The target is a bacterial DUF1820 domain-containing protein: MTGKTLYRVTFLSHGKVYALYARQVESGRLWGFVEVSDLVFDIHDGLVVDPTEERLRDEFAGTRTLHLPMQSVLRVEEVEKKGPSAIRDATTGEAVVTPFPVPARPR

The starting design is a 75-residue minibinder: GEAERQRAELEYAKQQVKIFVFLFEKDPRFRDLVYELKREFDEFAEKNKDPYKVLAFYLKKMDEFAPEFRKRMAQ

In silico complex, binder last:
């Protein structure tokens, strides 16, 4: 059961919008947190090398579990296949690819 | 502009409820609570056209439900 499911998680962190792939997404032990683990990066011996994938693999290399405030998680999608990981500047949208602007924040 | 911001506020609130249901609906400890939240949100959102009020309602409900969620998480 575990290991068959793949999720695409979109979240805001430190002024950037990330889209990562993971095999587990669960409610955290702390109220208000989402735990994302078993991250998947498409880094292979030169077949499909994406600088974004490499950067993200390096950024999260030591991370067993990513703890995200629930309000910073923008979308969780159960997907059949891994697609491209992404990272965008939340205010400018500058990066490799940014499909949509950052949602307005309530205040 | 303003219409675009209003659509984003509504979409954010709707996504937050969907994520909350996703995280908790499979856990028997929380299933009743999460569906109560979803039902109340859906009813409010159907009756109110103002996206800011819908988002404010969601935030208020999260604060109201949080103590019971925290209590059950400690078990």
């Amino acid at each position: 059961m575990t290991g068959k499911t793949l999720y695409r998680v979109t979240f805001l962190s430190h002024g950037k919008v990330y889209a990562l792939y993971a095999r587990q997404v669960e409610s955290g032990r702390l109220w208000g947190f989402v735990e994302v683990s078993d991250l998947v990066f498409d880094i292979h011996d030169g077949l499909v090398v994406d600088p974004t994938e490499e950067r993200l693999r390096d950024e999260f290399a030591g991370t067993r579990t990513l703890h995200l405030p629930m309000q910073s998680v923008l979308r969780v999608e159960e997907v059949e296949k891994k697609g491209p990981s992404a990272i965008r500047d939340a205010t400018t949208g500058e990066a490799v690819v940014t499909p949509f602007p950052v949602p307005a924040r309530p205040r | 502009g303003e219409a675009e911001r209003q659509r984003a506020e509504l979409e954010y609130a709707k996504q937050q409820v969907k994520i909350f249901v996703f995280l908790f609906e499979k856990d028997p400890r929380f299933r009743d609570l999460v569906y109560e939240l979803k039902r109340e949100f859906d009813e409010f959102a159907e009756k109110n056209k103002d996206p800011y009020k819908v988002l404010a309602f969601y935030l208020k409900k999260m604060d109201e439900f949080a103590p019971e969620f925290r209590k059950r998480m400690a078990q």

The site combines a target loop bearing Trp31, helical residues Met70 and Gln71, and strand residues including Tyr7, Val25, Val34 and Val76. The binder's first helix lies across it, offering hydrogen bonds from Tyr12 and Gln16 and nonpolar contacts from Ile19, Phe20, Phe22, Leu23 and Phe24. From its third helix, Met62, Ala66, Phe69, Arg70 and Met73 gather around target Trp31.

All structures and binding changes here are computed by a model, not measured. Each design is built on and compared with the reference, the best design so far, initially the starting sequence.

Problem: What happens with phenylalanine in place of Glu4 and serine in place of Phe24?

Solution: This design is expected to be a much weaker binder, and it has no reliable pose. In the reference, Glu4 makes no steady contact, while Phe24 rests against target Ser27. Losing that ring is the likelier cause, though the substitutions are not tested separately.

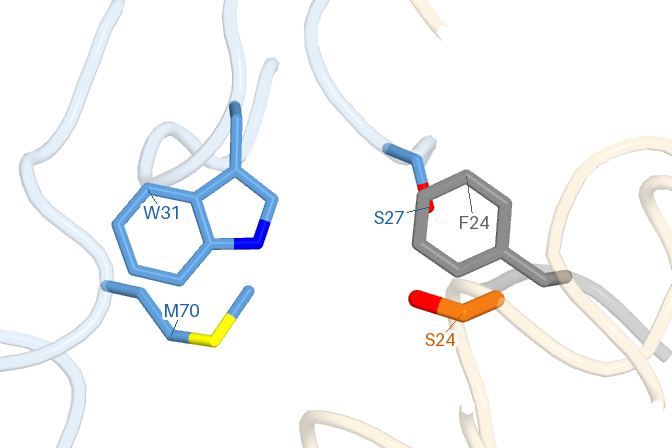
Serine in place of Phe24 near target Ser27, Trp31 and Met70, with the old side chain gray, the new one orange and target residues blue. Here and below, any dashes link polar atoms that lie close in one sampled model; the description keeps to bonds found in a majority of the models.

Problem: How does the binder fare with methionine in place of Phe22?

Solution: A much weaker binder is expected. Phe22 sits against target Tyr7, Val25 and Val76, and with methionine the binder cannot be placed confidently. This patch seems to need a broad, rigid ring as well as nonpolar character.

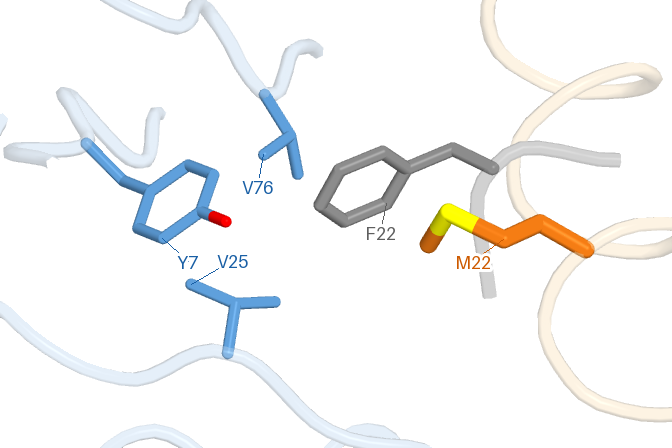
Methionine in place of Phe22, beside target Tyr7, Val25 and Val76.

Problem: What comes of arginine in place of both Tyr12 and Met73?

Solution: The result is expected to be a weaker binder. Arg12 keeps tyrosine's contact with target Leu74 and its hydrogen bond to the Gln71 backbone, adding one to the Val73 backbone. Arg73 gives up target Trp31 to touch Arg29 and hydrogen-bond with Ser27 and the Gly28 backbone, while binder Ile19 loses target Arg75. The added polar bonds apparently do not repay the lost packing.

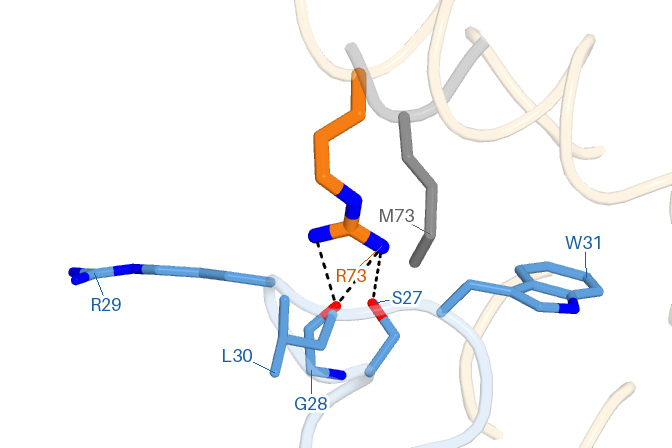
Arginine in place of Met73, along the target loop from Ser27 to Trp31.

Problem: What about lysine in place of Tyr12 and valine in place of Phe69?

Solution: The prediction is a much weaker binder, with no dependable pose. The rings that meet target Leu74 and Trp31 give way to a flexible charged chain and a short branched one. Either loss could be responsible.

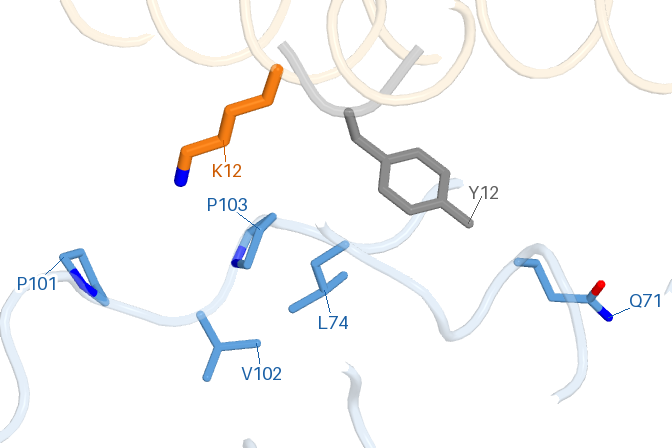
Lysine in place of Tyr12, overlaid on the reference pose near target Gln71 and Leu74.

Problem: What does methionine do in place of both Arg5 and Phe22?

Solution: This design is expected to be a much weaker binder, and its placement is uncertain. Arg5 has no steady target partner, and methionine at 22 is already costly alone, so removing the ring from the target's Tyr7 patch probably accounts for the result.

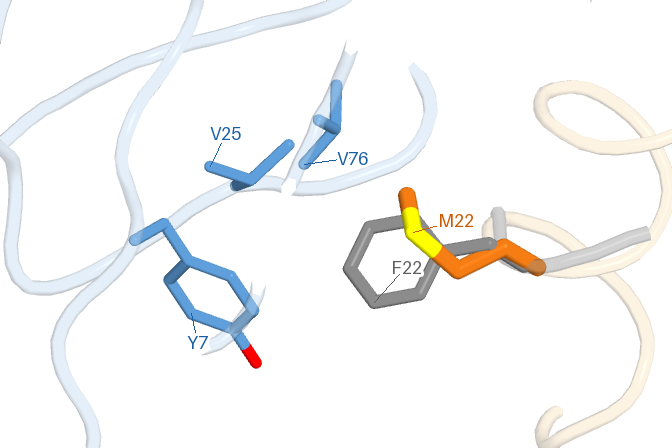
Methionine in place of Phe22, facing target Tyr7, Val25 and Val76.

Problem: How does binding respond to threonine in place of Tyr12 and tyrosine in place of Gln15?

Solution: A much weaker binder is predicted, without a trustworthy pose. Threonine may be too short to reach the target's Gln71 backbone as Tyr12 does. Gln15 only grazes target Leu74 and Arg75, and the effect of a bulky ring there cannot be separated out.

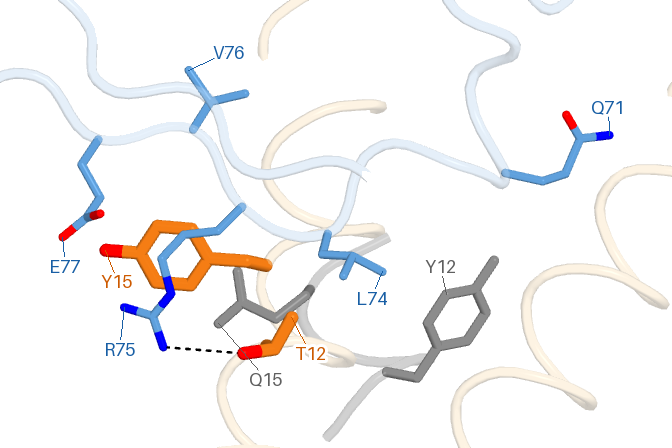
Tyrosine in place of Gln15 and threonine in place of Tyr12, near target Gln71, Leu74 and Arg75.

Problem: What follows from leucine in place of Met73?

Solution: Although conservative, this substitution is expected to give a much weaker binder. Met73 touches target Trp31, and no clear binding position emerges with leucine. A long, unbranched chain may fit beside this loop more easily, consistent with the milder setback of the design carrying arginine here.

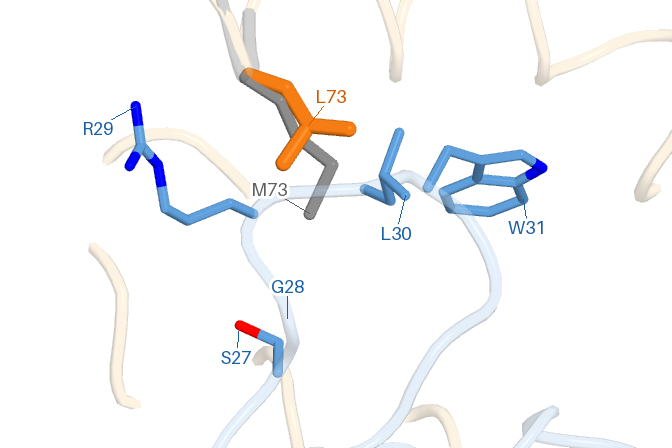
Leucine in place of Met73, overlaid on the reference pose beside target Arg29 and Trp31.

Problem: What is the effect of glutamine in place of Leu23 and leucine in place of Arg70?

Solution: The pair is expected to make a much weaker binder, whose pose is unresolved. Leu23 nestles against target Glu26, Ser27 and Val34, where a polar amide may be costly to bury. Binder Arg70 lies against target Trp31, so its replacement could also contribute.

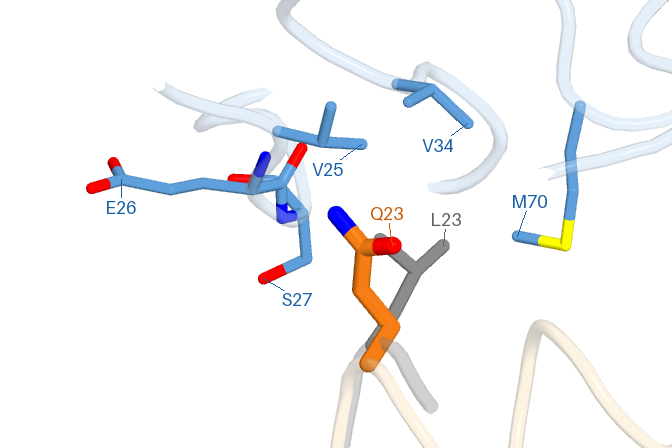
Glutamine in place of Leu23, overlaid on the reference pose near target Glu26, Ser27 and Val34.

Problem: How does leucine serve in place of Gln16?

Solution: The model predicts a much weaker binder and cannot settle on a pose. Gln16 hydrogen-bonds to the backbone of target Met70 and Val73. Leucine's side chain cannot do so, which suggests that this polar link helps anchor the first helix.

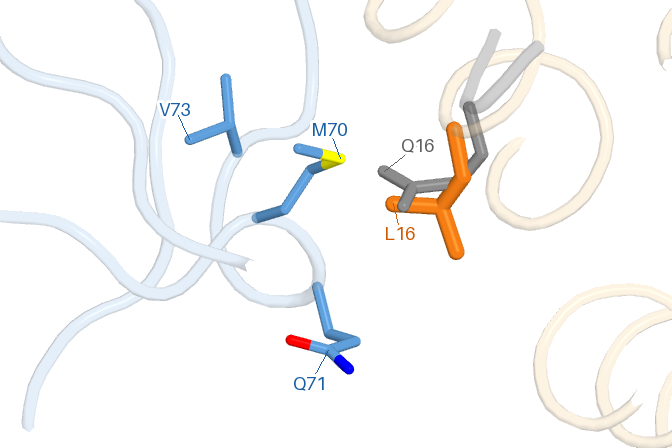
Leucine in place of Gln16, beside target Met70, Gln71 and Val73.

Problem: What happens with phenylalanine in place of Met62?

Solution: This design is expected to be a stronger binder and becomes the reference. Phe62 keeps methionine's contact with target Trp31 and also reaches Gln71, while binder Phe24 now meets Trp31 too. The larger ring plausibly fills the space beside the tryptophan more completely.

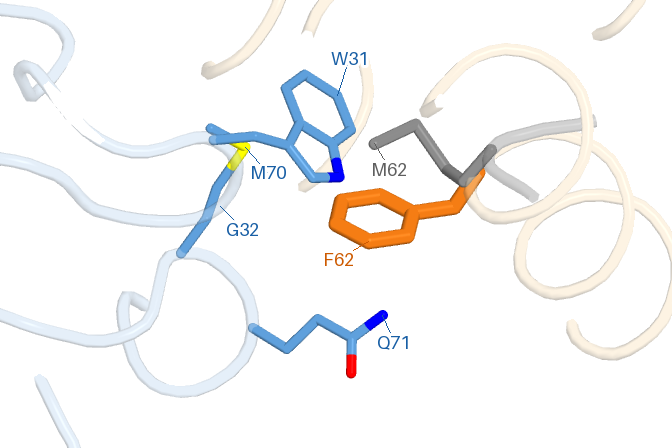
Phenylalanine in place of Met62, near target Trp31, Met70 and Gln71.

Problem: What comes of methionine in place of Phe22 and valine in place of Ala66?

Solution: A much weaker binder is expected, with no convincing pose. The ring facing target Tyr7, Val25 and Val76 is again missing, which may be explanation enough. Valine might also crowd target Trp31, which the smaller Ala66 already touches.

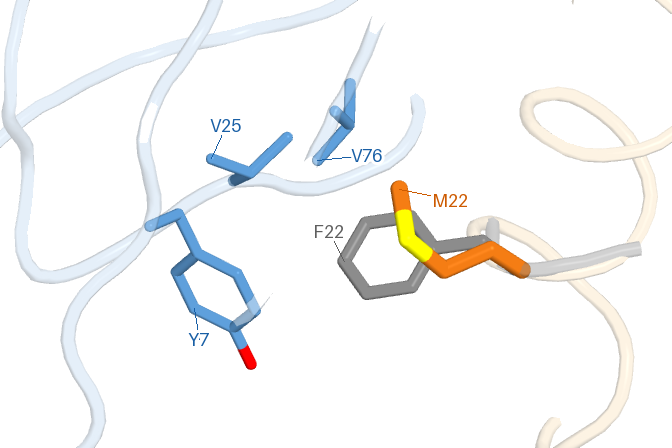
Methionine in place of Phe22, overlaid on the reference pose at target Tyr7, Val25 and Val76.

Problem: How does the binder fare with glutamate in place of Gln15 and methionine in place of Phe20?

Solution: It is expected to be a stronger binder, and both substitutions join the reference. Glu15, like glutamine, only brushes target Leu74 and Arg75, and Met20 retains the contacts with target Trp31 and Met70. Binder Phe62 gains Met70, but Glu11 loses a salt bridge to target Arg75, Gln16 its bond to the Met70 backbone, and Ile19 its contact with target Val76. These contacts do not readily explain the gain.

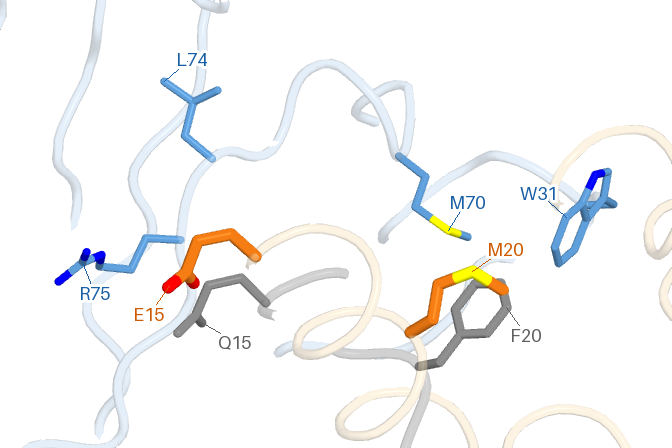
Methionine in place of Phe20 and glutamate in place of Gln15, with target Trp31, Met70, Leu74 and Arg75.

Problem: What about arginine in place of Phe22 and tyrosine in place of Leu59?

Solution: The expected result is a much weaker binder that cannot be positioned reliably. Arginine brings charge to the largely nonpolar patch that Phe22 covers, a likely mismatch. Leu59 only skims target Gln71, and tyrosine's share of the effect is unknown.

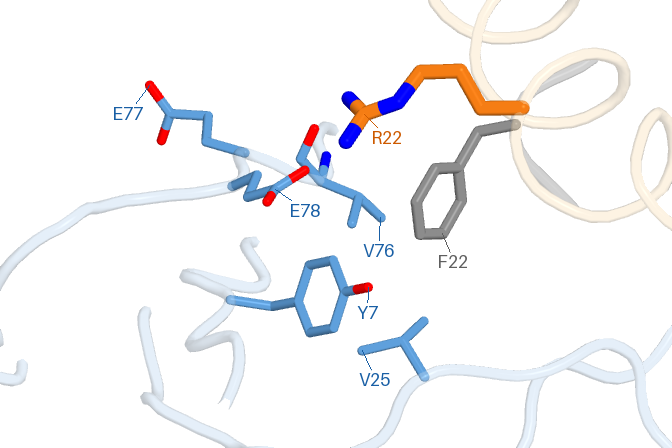
Arginine in place of Phe22, overlaid on the reference pose near target Tyr7, Val25 and Val76.

Problem: What follows from serine in place of Met20 and glutamate in place of Phe69?

Solution: This design is expected to be a much weaker binder. Ser20 loses target Trp31 and hardly reaches Met70, while Glu69 still meets Trp31 but offers a charged group instead of a ring. The binder shifts, and its Arg70 and Met73 leave Trp31. Gln16 regains its bond to the target's Met70 backbone and Ile19 picks up target Met70 and Val76, apparently too little to offset uncovering the tryptophan.

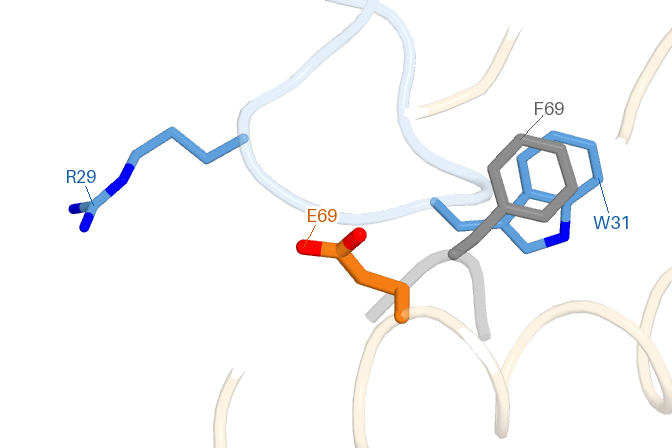
Glutamate in place of Phe69 near target Arg29 and Trp31, with the reference binder overlaid on the new pose.

Problem: What is the effect of isoleucine in place of Glu9 and glycine in place of Ala66?

Solution: A stronger binder is expected, so the reference takes on both. Position 9 has no steady target contact before or after, and glycine keeps only a trace of alanine's contact with target Trp31. Binder Phe65 now reaches Trp31, and Phe69 adds target Arg29, while Ile19, Phe24 and Arg70 lose target Arg75, Met70 and Trp31, respectively. Removing a methyl group may let neighboring rings settle around the loop, but neither substitution can be credited alone.

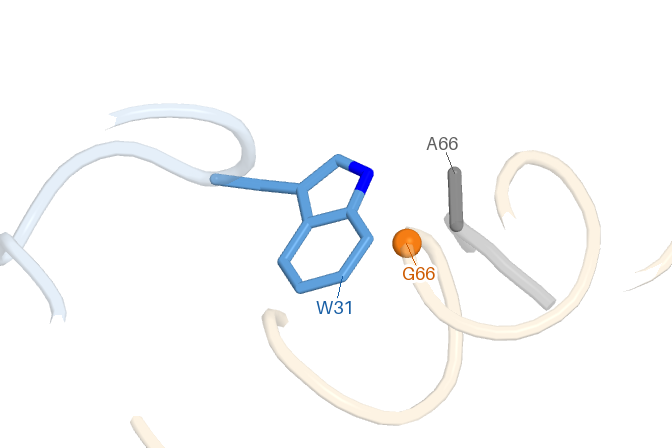
Glycine in place of Ala66, beside target Trp31.

Problem: How does binding respond to valine in place of Ile19 and histidine in place of Phe69?

Solution: Together they are expected to give a weaker binder. Val19 still touches target Val73, and His69 keeps target Trp31 but loses Arg29. Both side chains are smaller and histidine is more polar, so reduced nonpolar coverage is a plausible cause.

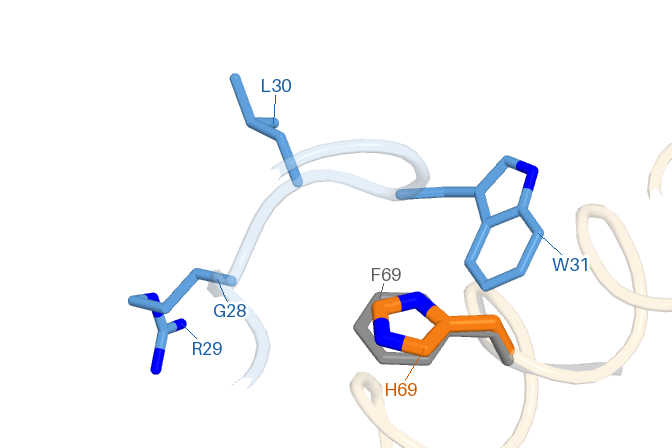
Histidine in place of Phe69, along the target loop from Gly28 to Trp31.

Problem: What does isoleucine do in place of Leu23?

Solution: It is expected to make a weaker binder. Ile23 keeps target Glu26 and Ser27 but trades Val34 and Met70 for Val25, while binder Phe24 regains Met70. Branching nearer the backbone probably denies isoleucine the reach that leucine has.

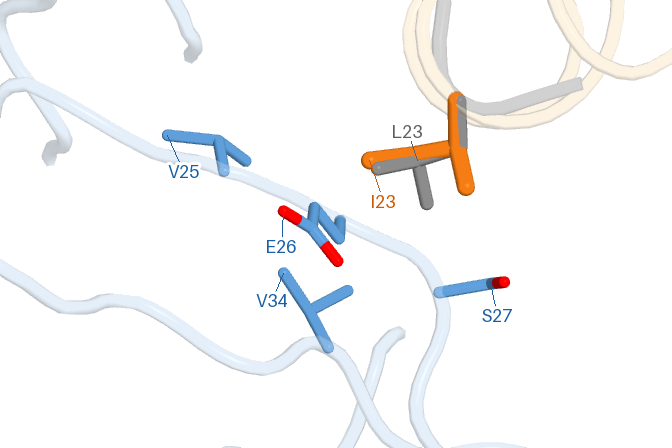
Isoleucine in place of Leu23 near target Val25, Glu26, Ser27 and Val34, with the reference binder overlaid on the new pose.

The best design overall carries Ile9, Glu15, Met20, Phe62 and Gly66, and is expected to be a much stronger binder than the starting design: GEAERQRAILEYAKEQVKIMVFLFEKDPRFRDLVYELKREFDEFAEKNKDPYKVLAFYLKKFDEFGPEFRKRMAQ

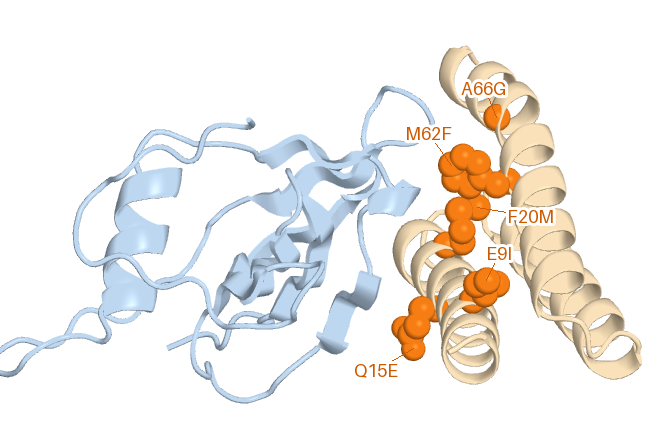
The final complex, with the target pale blue, the binder pale orange and side chains that differ from the start as orange spheres.

The predictions favor a binder that surrounds target Trp31 with nonpolar side chains, here Met20, Phe24, Phe62, Phe65 and Phe69, with unbranched Met73 beside target Arg29 and a small residue at 66. Along the first helix, they favor phenylalanine at 22 for target Tyr7, Val25 and Val76, leucine at 23 to reach target Val34 and Met70, and glutamine at 16 to bond with the target's Val73 backbone. Tyr12 and Ile19 complete that face, though they are varied only alongside other substitutions.

The predictions argue against removing the ring at 22 or the amide at 16, and against trading the large nonpolar residues around target Trp31 for polar ones. Shape appears to matter too, since even leucine at 73 or isoleucine at 23 is expected to weaken binding.